The target is an Actinomycetes protein of peptidase inhibitor family I36, and the sequence used here may represent a single domain. The binding site spans several β-strands and their adjoining loops, which a 126-residue nanobody meets with all three of its complementarity-determining regions (CDRs).

Target sequence: MTTTRKEAPRRRLGRLALVSGAALTLFAALPMSSAYADASGTFYYESATAGSQQIVDPPLHQCTLLYHATGASNQTNATARVYFDANCEREWGTLQPGQYSNNFGSKLYSVKFGS

Starting nanobody sequence: QVQLVESGGGSVQAGGSLRLSCAASGNTSSIEEMGWFRQAPGKEREGVAALTTSGIFKYYADSVKGRFTVSLDNAKNTVYLQMNSLKPEDTALYYCAASGSGVMLYSPGGEGKDYWGQGTQVTVSA

The two are predicted to dock like this:
């Protein structure tokens, strides 16, 4: 039985090109040694609280958090499913490669790449 | 109907700059995205850069990232392509394109674009 010391969050460290709005603390994530494939390209989104955001080469088939996303442009090679909740359970819809939505009509909280 | 007219093409030596313009006229309020495509002789047409008319999202092909900048003057209904650090490989006929679909910012060959200009030639010599 391992003692329950909370480990540092494991995140794929993407390229952080631009952060605007409120100051964000950058977290260095541990490198992920993973067999999971990644999509290629960048998922751009606007955050109601943090301004313009990017997810570079996002992991396929893994639920990824969004920070109050209000709109997005999927410039990856994979379909992006975007969700009302943070656990990829209540689907808003999809953005195919090259598709965008300027305004989701709601704040969205997670995305999963791959069809 | 929307009409697109490109200008600003020409000849320049490698390393030089050009700025292309595309003025839209007609029912311009229906346009949701505008962008640039190019086609060299014997090659397929390819997307270069695009933006939503809201200005929120932009697209650049990998081959031009960091060298080209797309922008829009909504008051003039004019999209621009600033092309810096030009290479001979950038030689092509450059087309302005636009769509009112509000869904697709870019596609490889321009599938789904509603309106096209006649093109402006850019020639980059070594």
């Amino acid at each position: 039985m391992t003692t329950t010391r909370k480990e540092a969050p494991r995140r794929r460290l993407g390229r952080l090109a631009l952060v605007s709005g409120a100051a964000l603390t950058l977290f260095a994530a541990l490198p992920m040694s993973s067999a999971y494939a990644d999509a290629s390209g960048t998922f751009y989104y606007e955050s109601a609280t943090a301004g313009s955001q990017q997810i570079v080469d996002p992991p396929l088939h893994q639920c990824t958090l969004l920070y109050h996303a209000t709109g997005a442009s999927n410039q990856t090679n994979a379909t992006a499913r975007v969700y009302f909740d943070a656990n990829c359970e209540r689907e808003w819809g999809t953005l195919q490669p090259g598709q965008y939505s300027n305004n989701f009509g709601s704040k969205l909280y997670s995305v999963k790449f791959g069809s | 109907q929307v009409q697109l007219v490109e200008s600003g093409g020409g000849s320049v030596q490698a390393g030089g700059s050009l700025r292309l313009s595309c003025a839209a006229s007609g029912n311009t309020s229906s346009i949701e995205e505008m962008g640039w495509f190019r086609q060299a002789p014997g090659k397929e047409r390819e997307g270069v850069a695009a933006l939503t008319t809201s200005g929120i999202f932009k697209y650049y092909a990998d081959s031009v990232k960091g060298r080209f900048t797309v922008s829009l003057d909504n008051a003039k209904n004019t999209v621009y392509l600033q092309m810096n650090s030009l290479k001979p490989e950038d030689t092509a006929l450059y087309y302005c394109a636009a769509s009112g679909s509000g869904v697709m910012l870019y596609s490889p060959g321009g599938e789904g674009k509603d309106y096209w200009g006649q093109g402006t030639q850019v020639t980059v010599s070594a």

All structures and binding outcomes described here are computed rather than measured. Residues are numbered sequentially along each chain, without an antibody numbering scheme.

On the target, the site takes in Y44 to E46, G71 to T76 and Q96 to N102. The binder's CDR1 touches target Y100, CDR2 reaches across all three stretches, and CDR3 pairs its backbone with that of target G98 and Y100. Each step alters the reference, meaning the best design so far, and is judged against it.

## Step 1: E33→N and K58→T

Two binder residues change together. E33, in CDR1, hydrogen-bonds to target Y100 and lies against it, while K58, in CDR2, makes a backbone hydrogen bond to target Q75. With E33→N and K58→T in place, predicted binding is much stronger than for the starting design, and this variant becomes the reference.

N33 and T58 both keep these hydrogen bonds, so the contacts do not explain the gain. Each change replaces a charged side chain with a shorter, neutral one, which may lower the cost of shedding water at the interface, but neither can be credited alone.

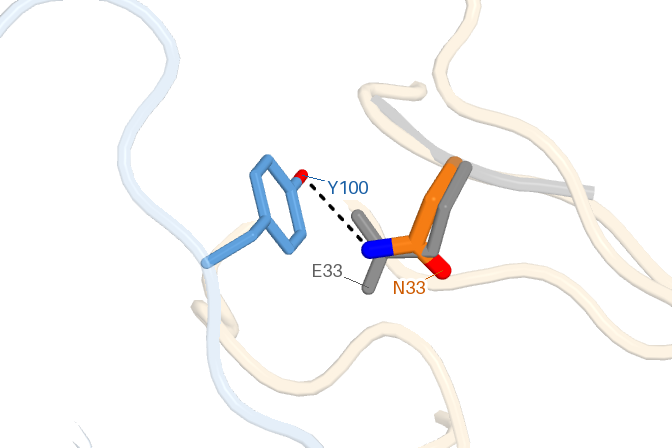
E33→N is shown beside target Y100, with the old side chain in gray, the new one in orange and the target in blue. Throughout, dashed lines are the polar contacts of just the one model drawn; the description keeps to bonds found in a majority of the models.

## Step 2: Y59→S

Binder Y59, in CDR2, rests against target Q75. Y59→S is a large predicted loss for binding, and the reference keeps its tyrosine.

S59 forms a hydrogen bond to target Q75. One polar contact apparently cannot replace the broad surface of an aromatic ring, perhaps because water would satisfy the same groups just as well.

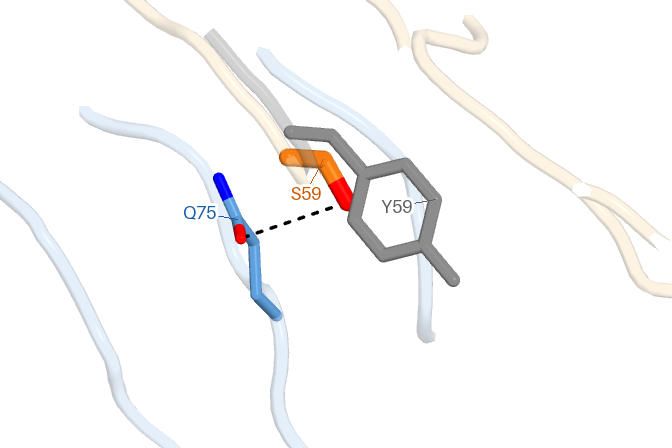
Y59→S is shown beside target Q75.

## Step 3: F57→M and L105→E

Binder F57, in CDR2, sits among target Y44, E46, G71, A72, S73 and Y100. Binder L105, in CDR3, touches target Y100 and shares a backbone hydrogen bond with target G98. Together, F57→M and L105→E are predicted to render the binder far less potent at binding the target, and both are discarded.

The variant cannot be placed reliably on the target, so its contacts are unknown. Methionine lacks the flat ring of phenylalanine, and glutamate brings a charge to a nonpolar contact. Either could be responsible.

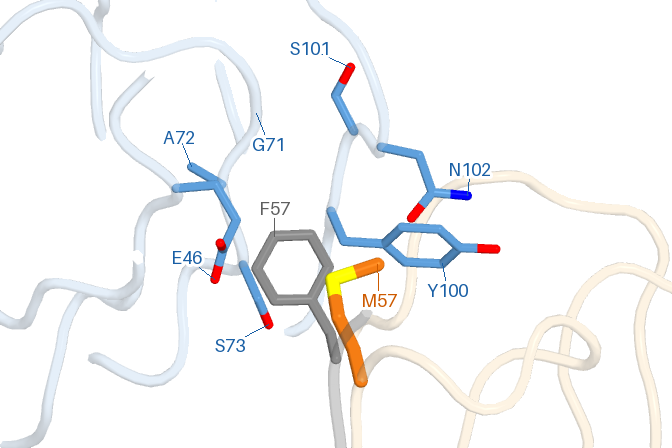
F57→M is laid onto the earlier design's pose, near target E46, G71, A72, S73 and Y100.

## Step 4: F57→T and M104→L

This step pairs a change at binder F57, whose ring touches all three stretches of the site, with one at M104 in CDR3, which lies along target G98 and Q99. With F57→T and M104→L in place, computed binding is much weaker than for the reference, which stays as it is.

No dependable model of the complex emerges. Threonine is probably too small and polar to stand in for the ring, although the branched leucine may also contribute to the loss.

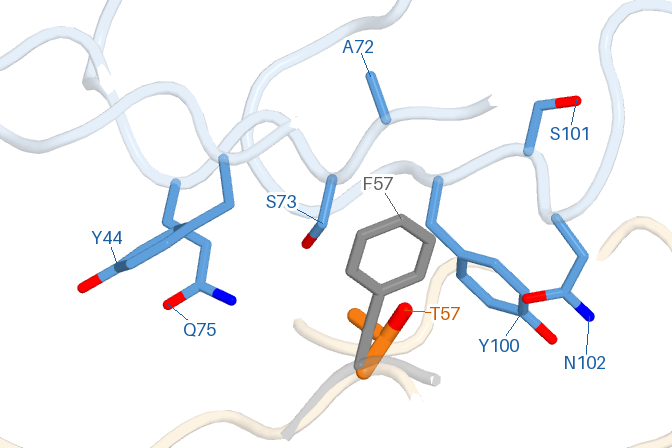
F57→T is laid onto the earlier design's pose, near target Y44, A72, S73, Q75 and Y100.

## Step 5: V103→Q

Binder V103, in CDR3, contacts target Q99 and pairs its backbone with that of target Y100. V103→Q is predicted to be roughly binding-neutral and is not carried forward.

Q103 retains the backbone hydrogen bond and leans on target Y100 instead of Q99. The position may tolerate this different side chain because much of its contribution comes through the main chain.

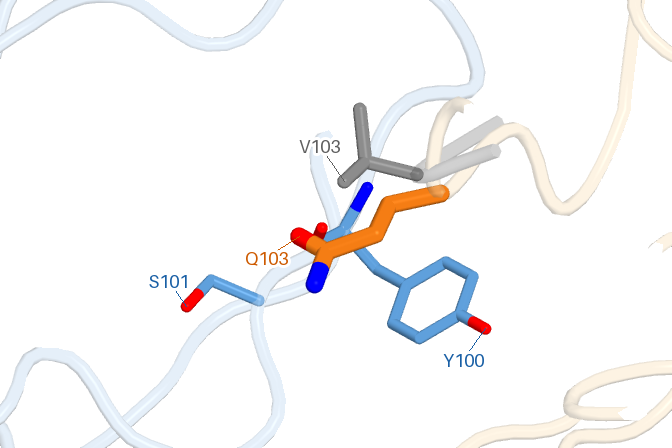
V103→Q is shown near target Y100 and S101, with the old binder laid onto the new pose.

## Step 6: F57→V

Here binder F57, which bridges target Y44, Y100 and their neighbors, is replaced on its own. F57→V renders the binder far less potent in predicted binding, so phenylalanine stays.

The variant's position on the target is uncertain, but this time the loss belongs to a single change. Valine is also hydrophobic, which suggests that the site needs the reach or flat shape of the ring as well as its nonpolar character.

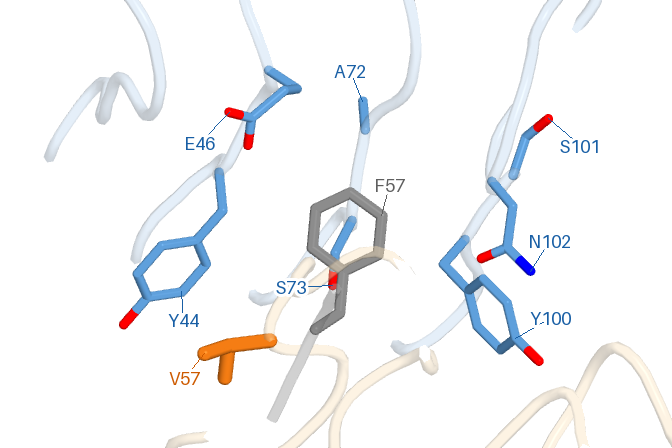
F57→V is shown among target Y44, E46, A72, S73 and Y100.

## Step 7: S54→G

In the current reference, binder S54 of CDR2 only grazes target N102. With S54→G in place, binding is expected to be about the same as for the reference, and serine is retained.

G54 makes no consistent contact with the target. The serine side chain seems to contribute little in this setting, so there is little to lose by removing it.

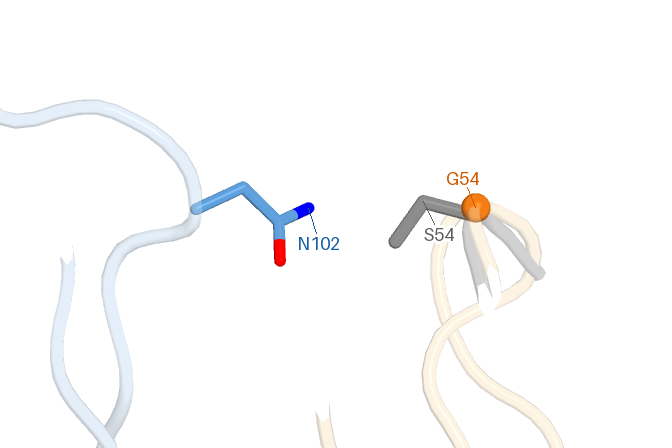
S54→G is shown beside target N102.

## Step 8: L105→F

Binder L105 holds target G98 through its backbone and meets target Y100 with its side chain. L105→F is a large loss for computed binding, and the reference is unchanged.

The model settles on no trustworthy arrangement of the two proteins. A plausible reason is that the larger, rigid ring fits poorly beside target Y100 and disturbs the backbone pairing. An aromatic neighbor does not guarantee room for another ring.

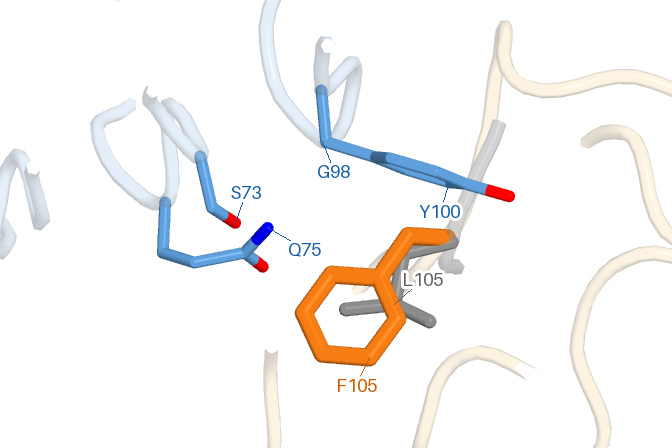
L105→F is shown with target S73, Q75, G98 and Y100.

## Step 9: V103→T and M104→Y

These changes affect adjacent CDR3 residues. Binder V103 touches target Q99 and bonds to the backbone of target Y100, while binder M104 covers target G98 and Q99. V103→T and M104→Y are predicted to render the binder more potent at binding the target, and both enter the reference.

T103 preserves the backbone bond. Y104 keeps the contacts of methionine and extends to target Q96. The ring may cover this surface more fully, and threonine may suit the polar surroundings, but the step does not separate their effects.

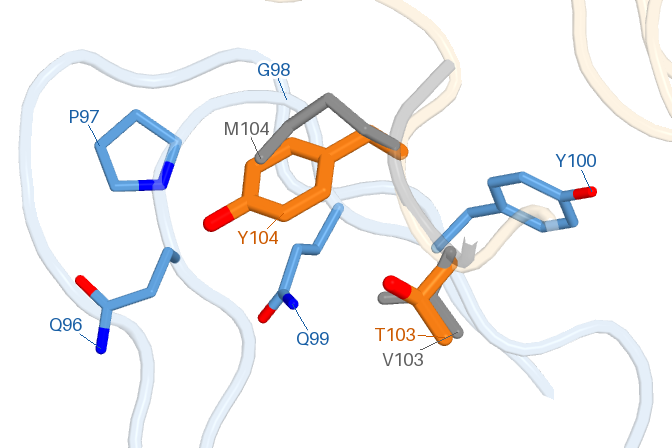
V103→T and M104→Y are shown along target Q96, P97, G98, Q99 and Y100.

## Step 10: Y104→F

The binder's new Y104 lies over target Q96, G98 and Q99, and phenylalanine differs from it only in lacking the hydroxyl. With Y104→F in place, modelled binding is about the same as for the reference, which keeps tyrosine.

F104 touches the same target residues, although elsewhere binder F57 loses contact with target G71. The hydroxyl appears dispensable, with the ring supplying the packing at this position.

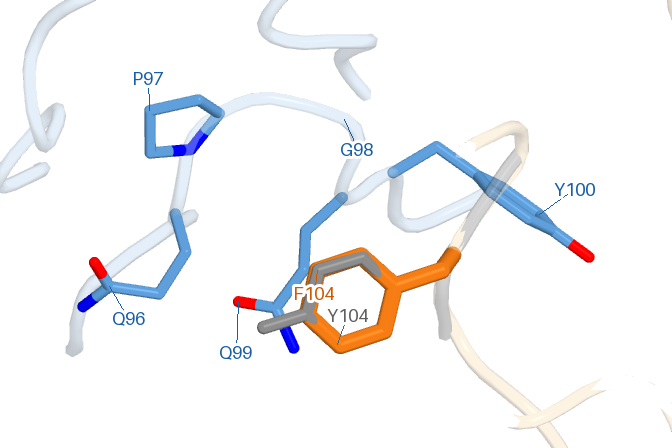
Y104→F is shown along target Q96, P97, G98, Q99 and Y100.

## Step 11: Y59→K

Binder Y59, which leans on target Q75, is now exchanged for a long, positively charged residue. Y59→K is a large predicted loss for binding and is rejected.

K59 still touches target Q75, but binder Y106 in CDR3 loses its contacts with target Q75 and G98. The ring at position 59 may therefore help support the neighboring loop. Both serine and lysine reach target Q75, so contact alone does not seem to be enough.

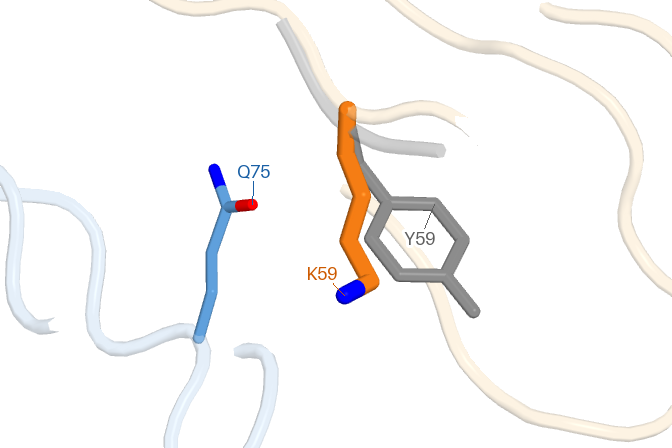
Y59→K is shown beside target Q75.

## Step 12: F57→S and Y106→L

Two binder rings are replaced: F57, which contacts the patch around target Y44 and Y100, and Y106, which meets target Q75 and G98. In the prediction, F57→S and Y106→L render the binder far less potent at binding the target. Neither is kept.

The complex is too uncertain for new contacts to be assigned. Given step 6, losing the ring at position 57 could suffice to explain the result, which leaves the effect of Y106→L unresolved.

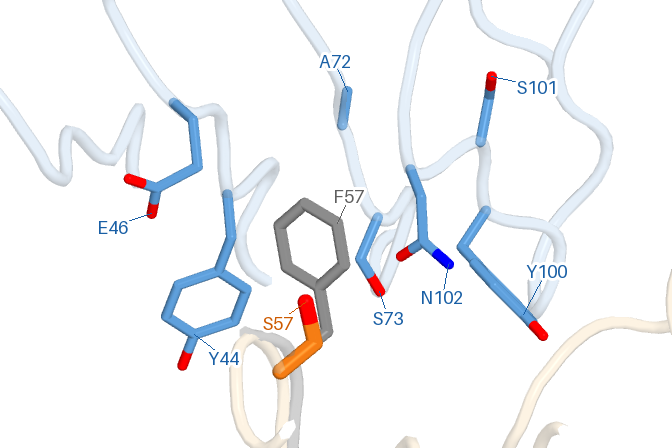
F57→S is laid onto the earlier design's pose, near target Y44, E46, A72, S73 and Y100.

## Step 13: I56→L

Binder I56, in CDR2, lies against target E46 in the current reference. With I56→L in place, predicted binding is stronger, and the variant becomes the new reference.

L56 touches both E46 and N102 of the target, and binder S54 gains a hydrogen bond to that same asparagine. Leucine has the same atoms as isoleucine but branches one carbon farther from the backbone, a shape that may let this part of the loop settle more closely.

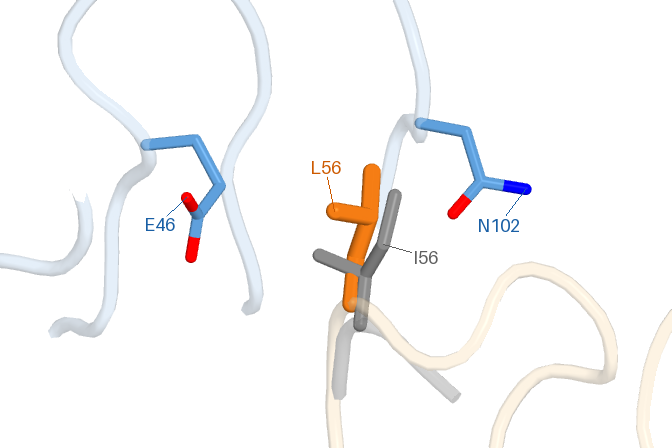
I56→L is shown with target E46 and N102.

## Step 14: F57→L and T103→V

Binder F57 still spans target Y44, E46, G71 to S73 and Y100. Binder T103 now hydrogen-bonds to target Q99 as well as to the backbone of target Y100. F57→L with T103→V is a large loss for computed binding, so the reference stands.

No reliable bound structure is obtained. Earlier references accommodate valine at position 103, which makes the missing ring the likelier cause, though loss of the threonine hydroxyl may add to it.

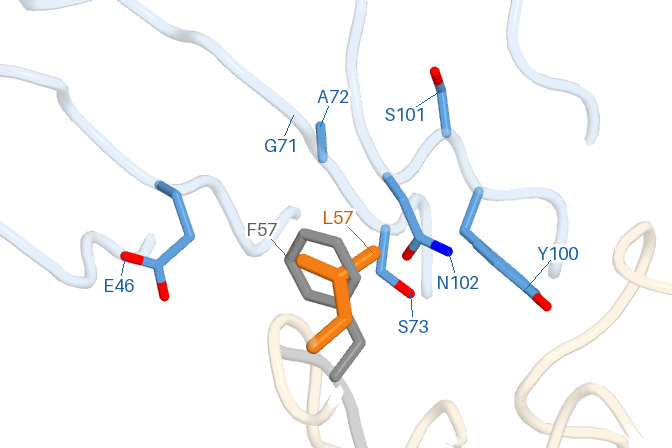
F57→L is shown among target E46, G71, A72, S73 and Y100.

## Step 15: S54→N

Binder S54 forms a hydrogen bond with target N102. S54→N is predicted to leave the binder neither more nor less potent at binding the target, and serine remains.

N54 also hydrogen-bonds to target N102, so the amide apparently substitutes for the hydroxyl. Together with the earlier glycine variant, this points to a tolerant position.

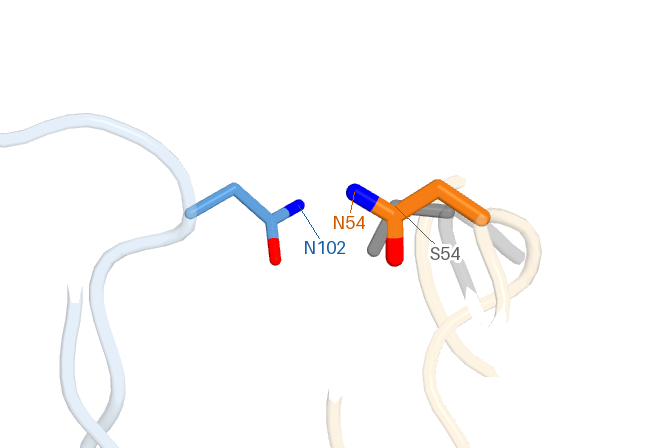
S54→N is shown beside target N102.

## The resulting design

The best design overall is the reference established in step 13. It carries E33→N, I56→L, K58→T, V103→T and M104→Y, its interface is modelled with confidence, and its predicted binding is far stronger than that of the starting nanobody.

Final sequence: QVQLVESGGGSVQAGGSLRLSCAASGNTSSIENMGWFRQAPGKEREGVAALTTSGLFTYYADSVKGRFTVSLDNAKNTVYLQMNSLKPEDTALYYCAASGSGTYLYSPGGEGKDYWGQGTQVTVSA

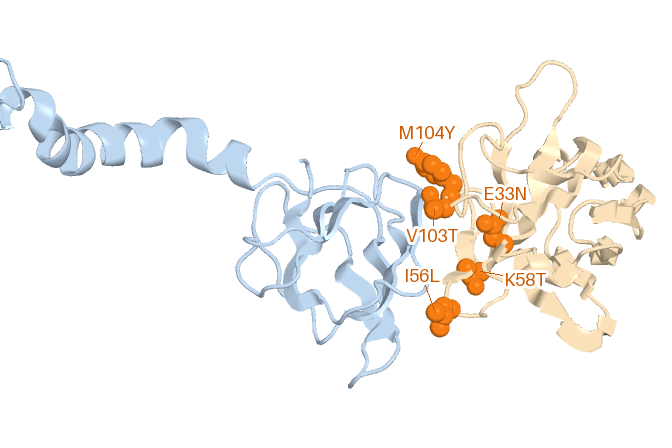
The whole final complex is shown with the target in pale blue, the binder in pale orange and the side chains that differ from the start as orange spheres.

The predictions favor a binder that surrounds target Y100 and keeps two aromatic residues in CDR2: F57 across the three stretches of the site, and Y59 against target Q75. Beside them, leucine is preferred to isoleucine at binder position 56, while position 54 accepts serine, glycine or asparagine in the settings tested. The neutral binder residues N33 and T58 are favored as a pair over their charged predecessors.

In CDR3, the favored design pairs the backbones of residues 103 and 105 with target Y100 and G98. It combines T103 with an aromatic residue at 104, either tyrosine or phenylalanine, and retains L105 and Y106, although Y106 is never tested alone.

The predictions argue against serine or lysine at binder position 59 and phenylalanine at 105, where glutamate is also suspect. Most consistently, they argue against giving up the ring at binder position 57, since every variant that lacks it is expected to bind far more weakly.